# Fitting a nanobody to a CoA-binding domain

The surface this nanobody covers is built from loops and neighboring stretches of helix, with proline, alanines and larger hydrophobic side chains lying among charged ones. It belongs to a CoA-binding domain-containing protein from Rhodobacterales.

Target sequence: MLENPSDAEIYDLLATPLRIALVGASLNPARASHSVGNMLAGRGHHVVGVNPGHAGTPLFGQLIVARLEDVPGPVDMVDVFRQSDALPAIVETVITQMPSVKVIWTQLDVVHEEAAARARAAGLMVIQDRCPVIEYRRLF

Starting nanobody: QLQLVESGGGLVQAGGSMRLSCAASGSISRYTMGWHRQAPGKQRELVAAILFELTNDDDSVKGRFTISRDNTKNTVYLQMNSLKVEDTAVYYCARYGLLPDEPDYWGQGTQVTVSS

Backbone model:
């Protein structure tokens, strides 16, 4: 948990437009993934929601896709709104099928130290237990 | 174990205003908080939600109700203006967790009655 990148690294990441795959996308406006995804899209990021139950539905200015590996084009960052025990499988998909991904970002209360260690060993930047809304407020 | 306690409900005339409060027994600053309402014979429905400074409100209350929070007091508010008889309901405070589309904690509710 103390292995998150520095404030400068997080600032530099968020200061440029990113292509983001948002895992755990929801059409429910009370869900954090809905609010945060819309905020990221409003700041100029390209955000594709991932949710098998809503594939083909518009959200964040794109169409939701069923599976993480189905997100079209290169992905810079995977933003995770799933329970912590889903993280190992997400990391494995990123490592084996999504070579453009440079960052895995997990939302508040989503932490899996073994999966994070695996992702870092594969060269990924890992941010855990953080919300971009807070980081924008804190750093910008 | 989080406890949510609503207050501020009561009787109000149509066109009036009322402010509901929801006091939490622990920190809520990292979570989406919502106000729901349940009118007689109807299902409980989301009225407004807040995550940090990001707010959403139901179309039926848009422009009339404002959700806000005070993290130093662990309290969420619902300011209700231009009240209508149709707003009569029990109002519930709720906290959302990460996973389900349903809240993980509910308050016991406060009655709001709007008379003509």
């Amino acid at each position: 948990m103390l292995e998150n990148p520095s404030d400068a690294e997080i600032y530099d990441l968020l200061a440029t437009p990113l292509r983001i795959a948002l895992v755990g996308a929801s059409l429910n406006p009370a869900r954090a993934s809905h609010s945060v995804g819309n905020m990221l899209a409003g700041r100029g990021h390209h955000v594709v929601g991932v949710n098998p139950g809503h594939a083909g539905t518009p959200l964040f200015g794109q169409l939701i896709v069923a599976r993480l590996e189905d997100v079209p084009g290169p992905v810079d960052m995977v933003d995770v709104f799933r329970q912590s025990d889903a993280l190992p499988a997400i990391v494995e998909t990123v490592i084996t099928q999504m070579p453009s991904v440079k960052v895995i970002w997990t939302q508040l209360d989503v932490v899996h130290e073994e999966a994070a260690a695996r992702a870092r060993a594969a060269g990924l930047m890992v941010i855990q237990d953080r919300c971009p809304v807070i980081e924008y407020r804190r750093l910008f | 174990q989080l406890q949510l306690v609503e207050s501020g409900g009561g009787l109000v005339q149509a066109g009036g205003s009322m402010r509901l409060s929801c006091a939490a027994s622990g920190s809520i600053s990292r979570y989406t908080m919502g106000w729901h309402r349940q009118a007689p014979g109807k299902q409980r429905e989301l009225v407004a939600a807040i995550l940090f400074e990001l707010t959403n409100d139901d179309d039926s209350v848009k422009g009339r109700f404002t959700i806000s929070r005070d993290n130093t007091k662990n309290t969420v508010y619902l300011q209700m203006n231009s009240l209508k008889v149709e707003d009569t309901a029990v109002y519930y405070c709720a906290r959302y967790g990460l996973l389900p589309d349903e809240p993980d904690y509910w308050g016991q509710g406060t009655q709001v009655t709007v008379s003509s």

All structures and outcomes here come from computational prediction, and none is confirmed by experiment. Residues are numbered sequentially along each chain, not by an antibody scheme. Each variant is made from and compared with the parent, the best design up to that point.

## D101T

What happens when threonine replaces Asp101 in the binder's CDR3?

Result: A predicted loss. Aspartate forms a salt bridge with target Arg31, a hydrogen bond to Ser26 and a backbone hydrogen bond to Asn28. Threonine only grazes Asn28 and Arg31. The missing charge and bonds probably outweigh the contacts that binder Leu98 gains with target Leu108 and Asp109, and Asp101 stays.

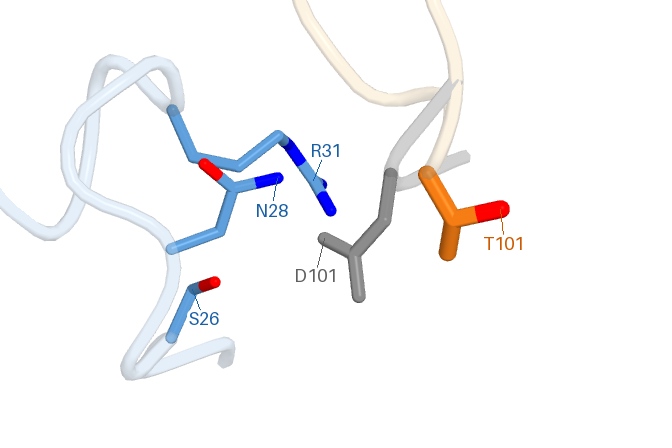
D101T beside target Ser26, Asn28 and Arg31, with the old side chain gray, the new one orange and target residues blue. The close-ups each come from a single predicted structure, whose polar contacts are dashed; the text goes by what most predictions agree on, which may be fewer bonds.

## R30L+E53D

How does the binder fare with leucine for Arg30 in CDR1 and aspartate for Glu53 in CDR2?

Result: The pair is computed to be favorable and is carried forward. Leu30 keeps arginine's contact with target Leu108 but gives up its salt bridges to Asp109 and Asp129. Asp53 retains the salt bridge to target Arg137 and now also rests against it. Binder Leu98 gains contact with target Leu108 and Asp109, and binder Leu99 with target Phe81. Better packing may explain the gain, though neither mutation can be credited alone.

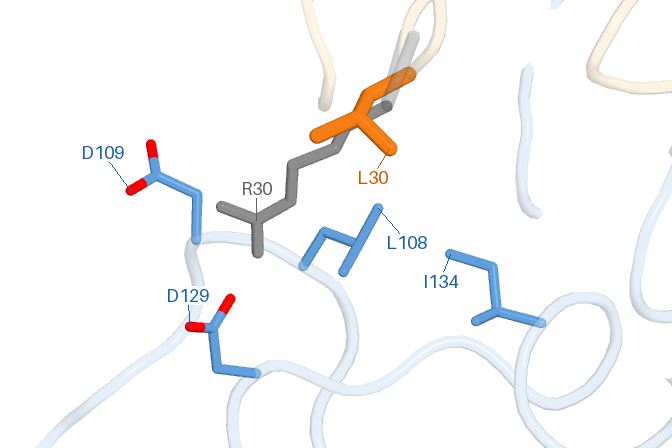
R30L with target Leu108, Asp109, Asp129 and Ile134.

## L98Y

What does an aromatic ring do in place of CDR3's Leu98?

Result: The mutation is predicted to be deleterious. Leucine lies against target Leu108 and Asp109, whereas tyrosine touches Ala32, Gln107 and Leu108 and makes a backbone hydrogen bond to Arg31. Meanwhile, binder Leu30 loses target Leu108 and binder Leu99 loses target Val110, suggesting that the ring fits at its neighbors' expense.

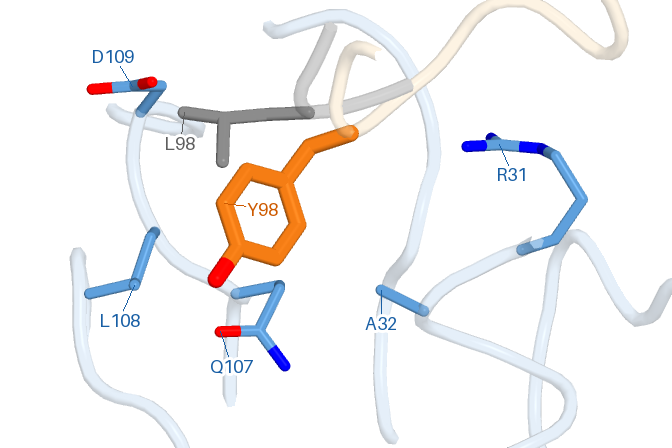
L98Y among target Arg31, Ala32, Gln107, Leu108 and Asp109.

## A49V

How does valine compare with Ala49 in CDR2?

Result: Valine brings a predicted loss. Alanine sits against target Ala30, and valine reaches Pro29 as well, while binder Leu99 loses its contact with target Val110. The branched side chain may nudge the binder out of a close fit.

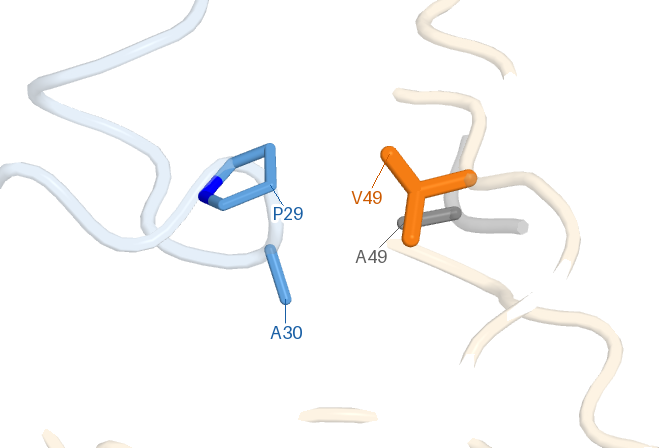
A49V next to target Pro29 and Ala30.

## N56D

What follows when CDR2's Asn56 trades its amide for a carboxylate?

Result: A large predicted loss follows. Both residues touch target Pro29, and binder Leu46 now does too, so the contacts do not explain it. One possibility is the cost of stripping water from a charge beside the nonpolar proline ring.

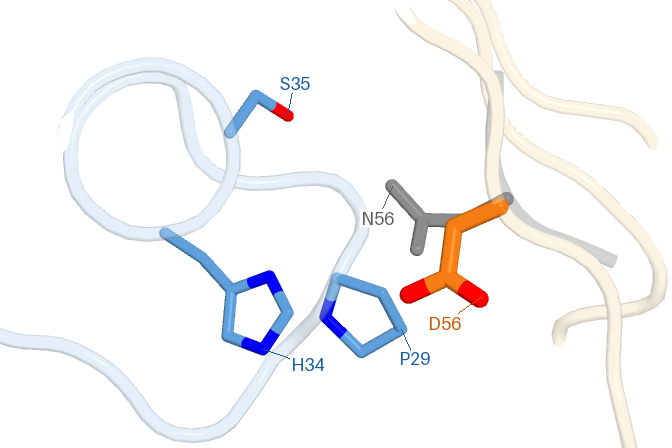
N56D with target Pro29, His34 and Ser35.

## T32F+D101N

What if CDR1's Thr32 becomes phenylalanine while CDR3's Asp101 becomes asparagine?

Result: The combination is computed to be strongly unfavorable. In the parent, Thr32 nestles against target Ala30 and hydrogen-bonds to its backbone, while Asp101 pairs with target Arg31. The variant cannot be placed reliably, so its contacts are unknown. Added bulk, a lost hydroxyl and a lost charge could all contribute, and this variant cannot separate them.

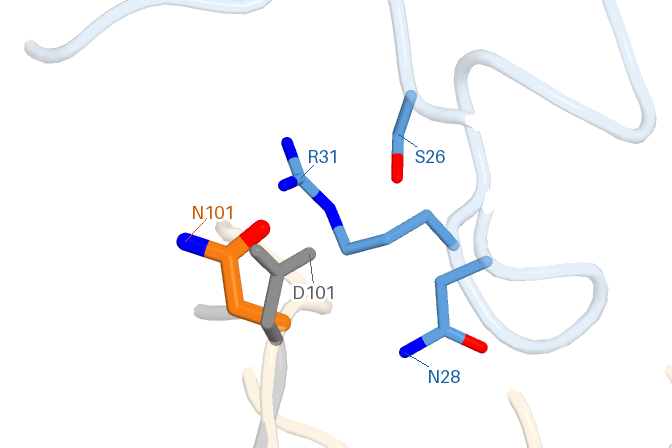
D101N near target Ser26, Asn28 and Arg31, with the variant laid onto the parent's pose.

## N56I

How does a branched hydrocarbon serve in place of the binder's Asn56?

Result: Isoleucine is predicted to be strongly deleterious. It meets target Pro29 just as asparagine does, which leaves the cause unclear. Hydrophobicity alone appears insufficient here, and branching close to the backbone may be an awkward shape.

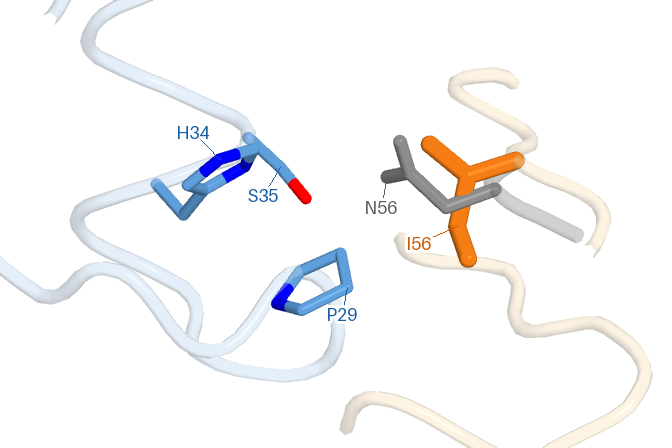
N56I alongside target Pro29, His34 and Ser35.

## A49R

What is the effect of a long, positively charged side chain at binder position 49?

Result: The predicted loss is large. Alanine's methyl group touches target Ala30, but with arginine the modelled complex has no dependable arrangement. Arginine plausibly lacks room, and its charge may be unwelcome near target Arg31.

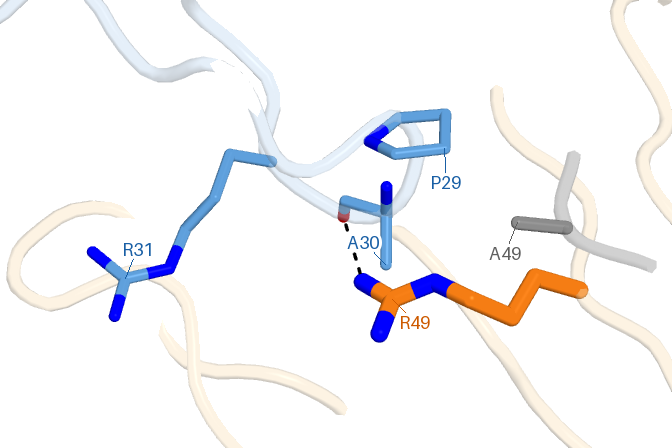
A49R with target Pro29, Ala30 and Arg31.

## A49Y

And how does uncharged, aromatic tyrosine do at that CDR2 position?

Result: It is computed to be highly unfavorable. The binder's placement is too uncertain to say what replaces alanine's contact with target Ala30. Since valine, arginine and tyrosine all lose to alanine despite their different chemistry, limited space is the simplest inference.

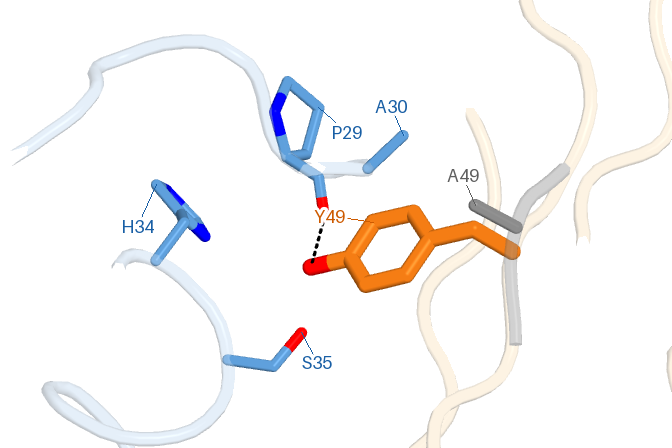
A49Y near target Pro29, Ala30, His34 and Ser35.

## L98P

What does proline do to the binder when it replaces Leu98?

Result: Proline gives a large predicted loss. Leucine's packing against target Leu108 and Asp109 dwindles to glancing contact with those residues and Arg31, although binder Leu46 picks up target Pro29. Proline has less reach and restricts the backbone, either of which could spoil the fit of CDR3.

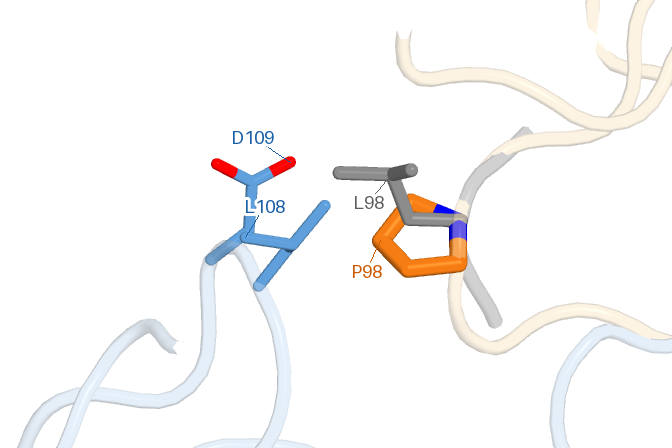
L98P beside target Leu108 and Asp109.

## N56Y

How does tyrosine compare with asparagine at binder position 56?

Result: Tyrosine is predicted to be beneficial, and this variant becomes the parent. The partner is still target Pro29, which framework Leu46 now also touches. Aromatic rings often stack well on proline, which could explain why tyrosine helps where aspartate and isoleucine do not. The gain comes even though binder Leu30 loses contact with target Leu108, and binder Phe52 with target Cys131.

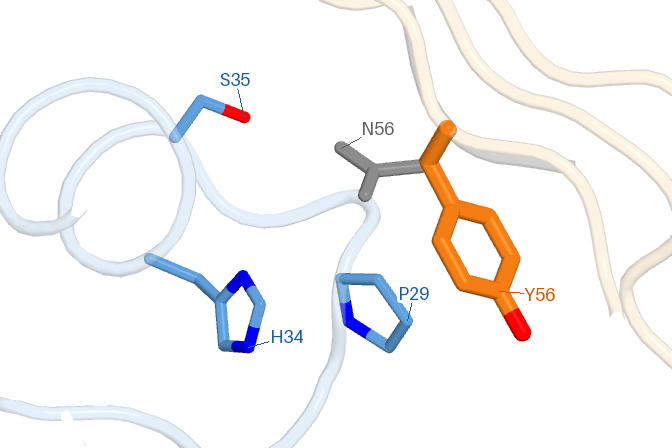
N56Y with target Pro29, His34 and Ser35.

## L98D

What happens with a short acidic side chain in place of the binder's Leu98?

Result: The mutation is computed to be strongly unfavorable. Aspartate makes a backbone hydrogen bond to target Arg31, but gives up leucine's packing against Leu108 and Asp109 and brings a negative charge close to the latter. Repulsion is a likely cause. Binder Leu99 also parts from target Phe81 and Val110, and binder Asp101 loses its hydrogen bond to target Ser26.

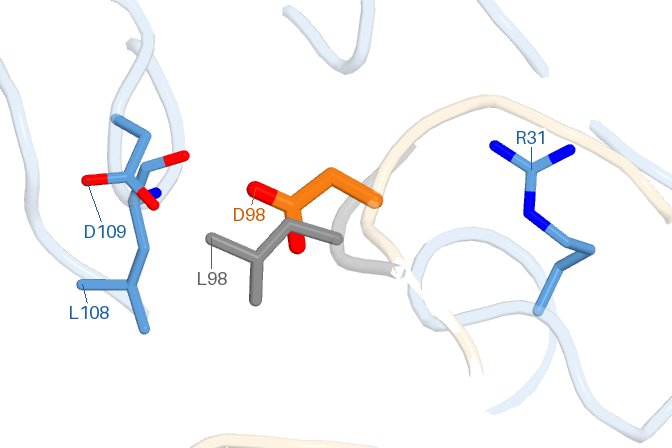
L98D among target Arg31, Leu108 and Asp109.

## T32W

How does the design respond to tryptophan in place of CDR1's Thr32?

Result: This is a large predicted loss. Threonine fits against target Ala30 and bonds to its backbone, whereas the tryptophan variant yields no trustworthy placement. With this position changed alone, the outcome suggests that a bulky ring cannot stand in for a small polar group so near the target's main chain.

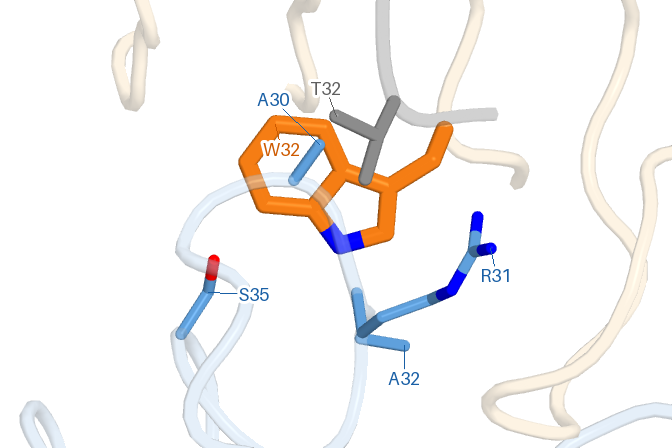
T32W with target Ala30, Arg31, Ala32 and Ser35.

## L99Q

What comes of exchanging CDR3's Leu99 for polar glutamine?

Result: The exchange is predicted to be deleterious. Leucine lies against target Phe81, Arg82, Gln83 and Val110. Glutamine keeps the backbone hydrogen bond to target Arg31 and adds a bond to the backbone of Gln83, but loses that packing. The new bond apparently does not repay the lost nonpolar contact.

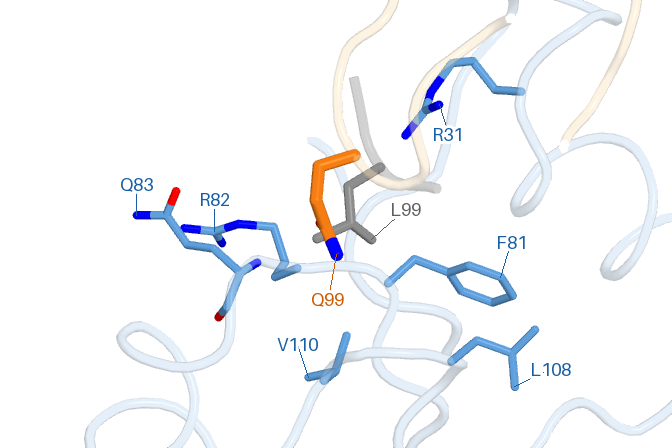
L99Q amid target Arg31, Phe81, Arg82, Gln83, Leu108 and Val110.

## Y56A

What if the binder's Tyr56 becomes alanine?

Result: A large loss is predicted. Tyrosine rests on target Pro29, which alanine hardly reaches, and the hydrogen bond from binder Asp101 to target Ser26 also disappears. This supports the inference that the ring contributes something of its own, beyond removing asparagine.

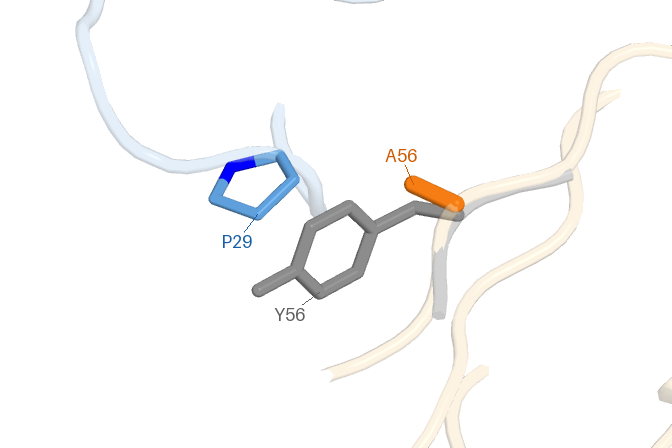
Y56A next to target Pro29.

## P100S

How does serine fare in place of Pro100 in CDR3?

Result: Serine brings a predicted gain and is kept. Proline makes a backbone hydrogen bond to target Arg31, while serine only brushes that residue, so the local contacts do not account for the outcome. Elsewhere, binder Leu30 regains target Leu108 and binder Phe52 regains target Cys131. A less constrained CDR3 may let the other loops settle more closely.

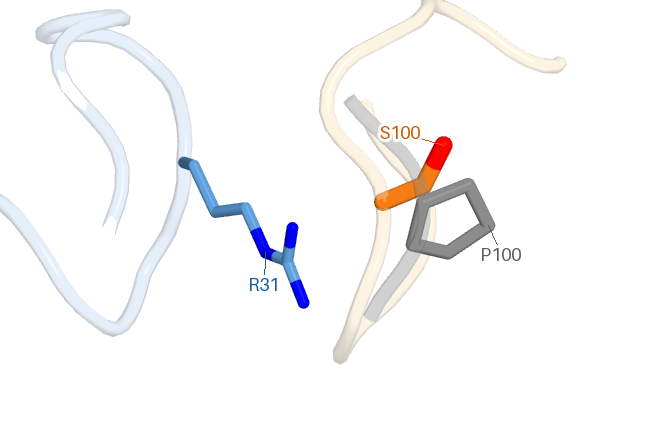
P100S beside target Arg31.

## What this target wants from a binder

The best design of the series carries R30L+E53D+N56Y+P100S. It shows a large predicted gain over the start, and its interface is modelled with confidence.

Final sequence: QLQLVESGGGLVQAGGSMRLSCAASGSISLYTMGWHRQAPGKQRELVAAILFDLTYDDDSVKGRFTISRDNTKNTVYLQMNSLKVEDTAVYYCARYGLLSDEPDYWGQGTQVTVSS

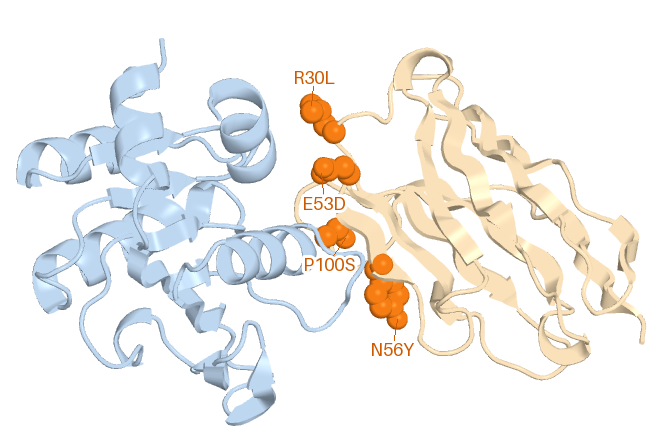
The whole final complex, with the target pale blue, the binder pale orange and the side chains that differ from the start as orange spheres.

The predictions favor a close fit around the target loop from Ser26 to Arg31. That means small binder residues, Thr32 and Ala49, against target Ala30, an aromatic Tyr56 against target Pro29, and an acidic Asp101 to pair with target Arg31.

Around this loop they favor hydrophobic contact, with binder Leu98 on target Leu108 and Asp109, and binder Leu99 on target Phe81 and Val110. Serine is preferred to proline at binder position 100, perhaps indirectly, and binder Leu30 and Asp53 are supported only as a pair. Binder Leu51, Phe52 and Leu54 cover the target's helical residues in the model, though no variant tests them.

In the binder, the predictions argue against bulk at 32 or 49, against aspartate, isoleucine or alanine at 56, and against removing the charge at 101. They also disfavor tyrosine and especially proline or aspartate at 98, and glutamine at 99, even where the replacement brings a new hydrogen bond.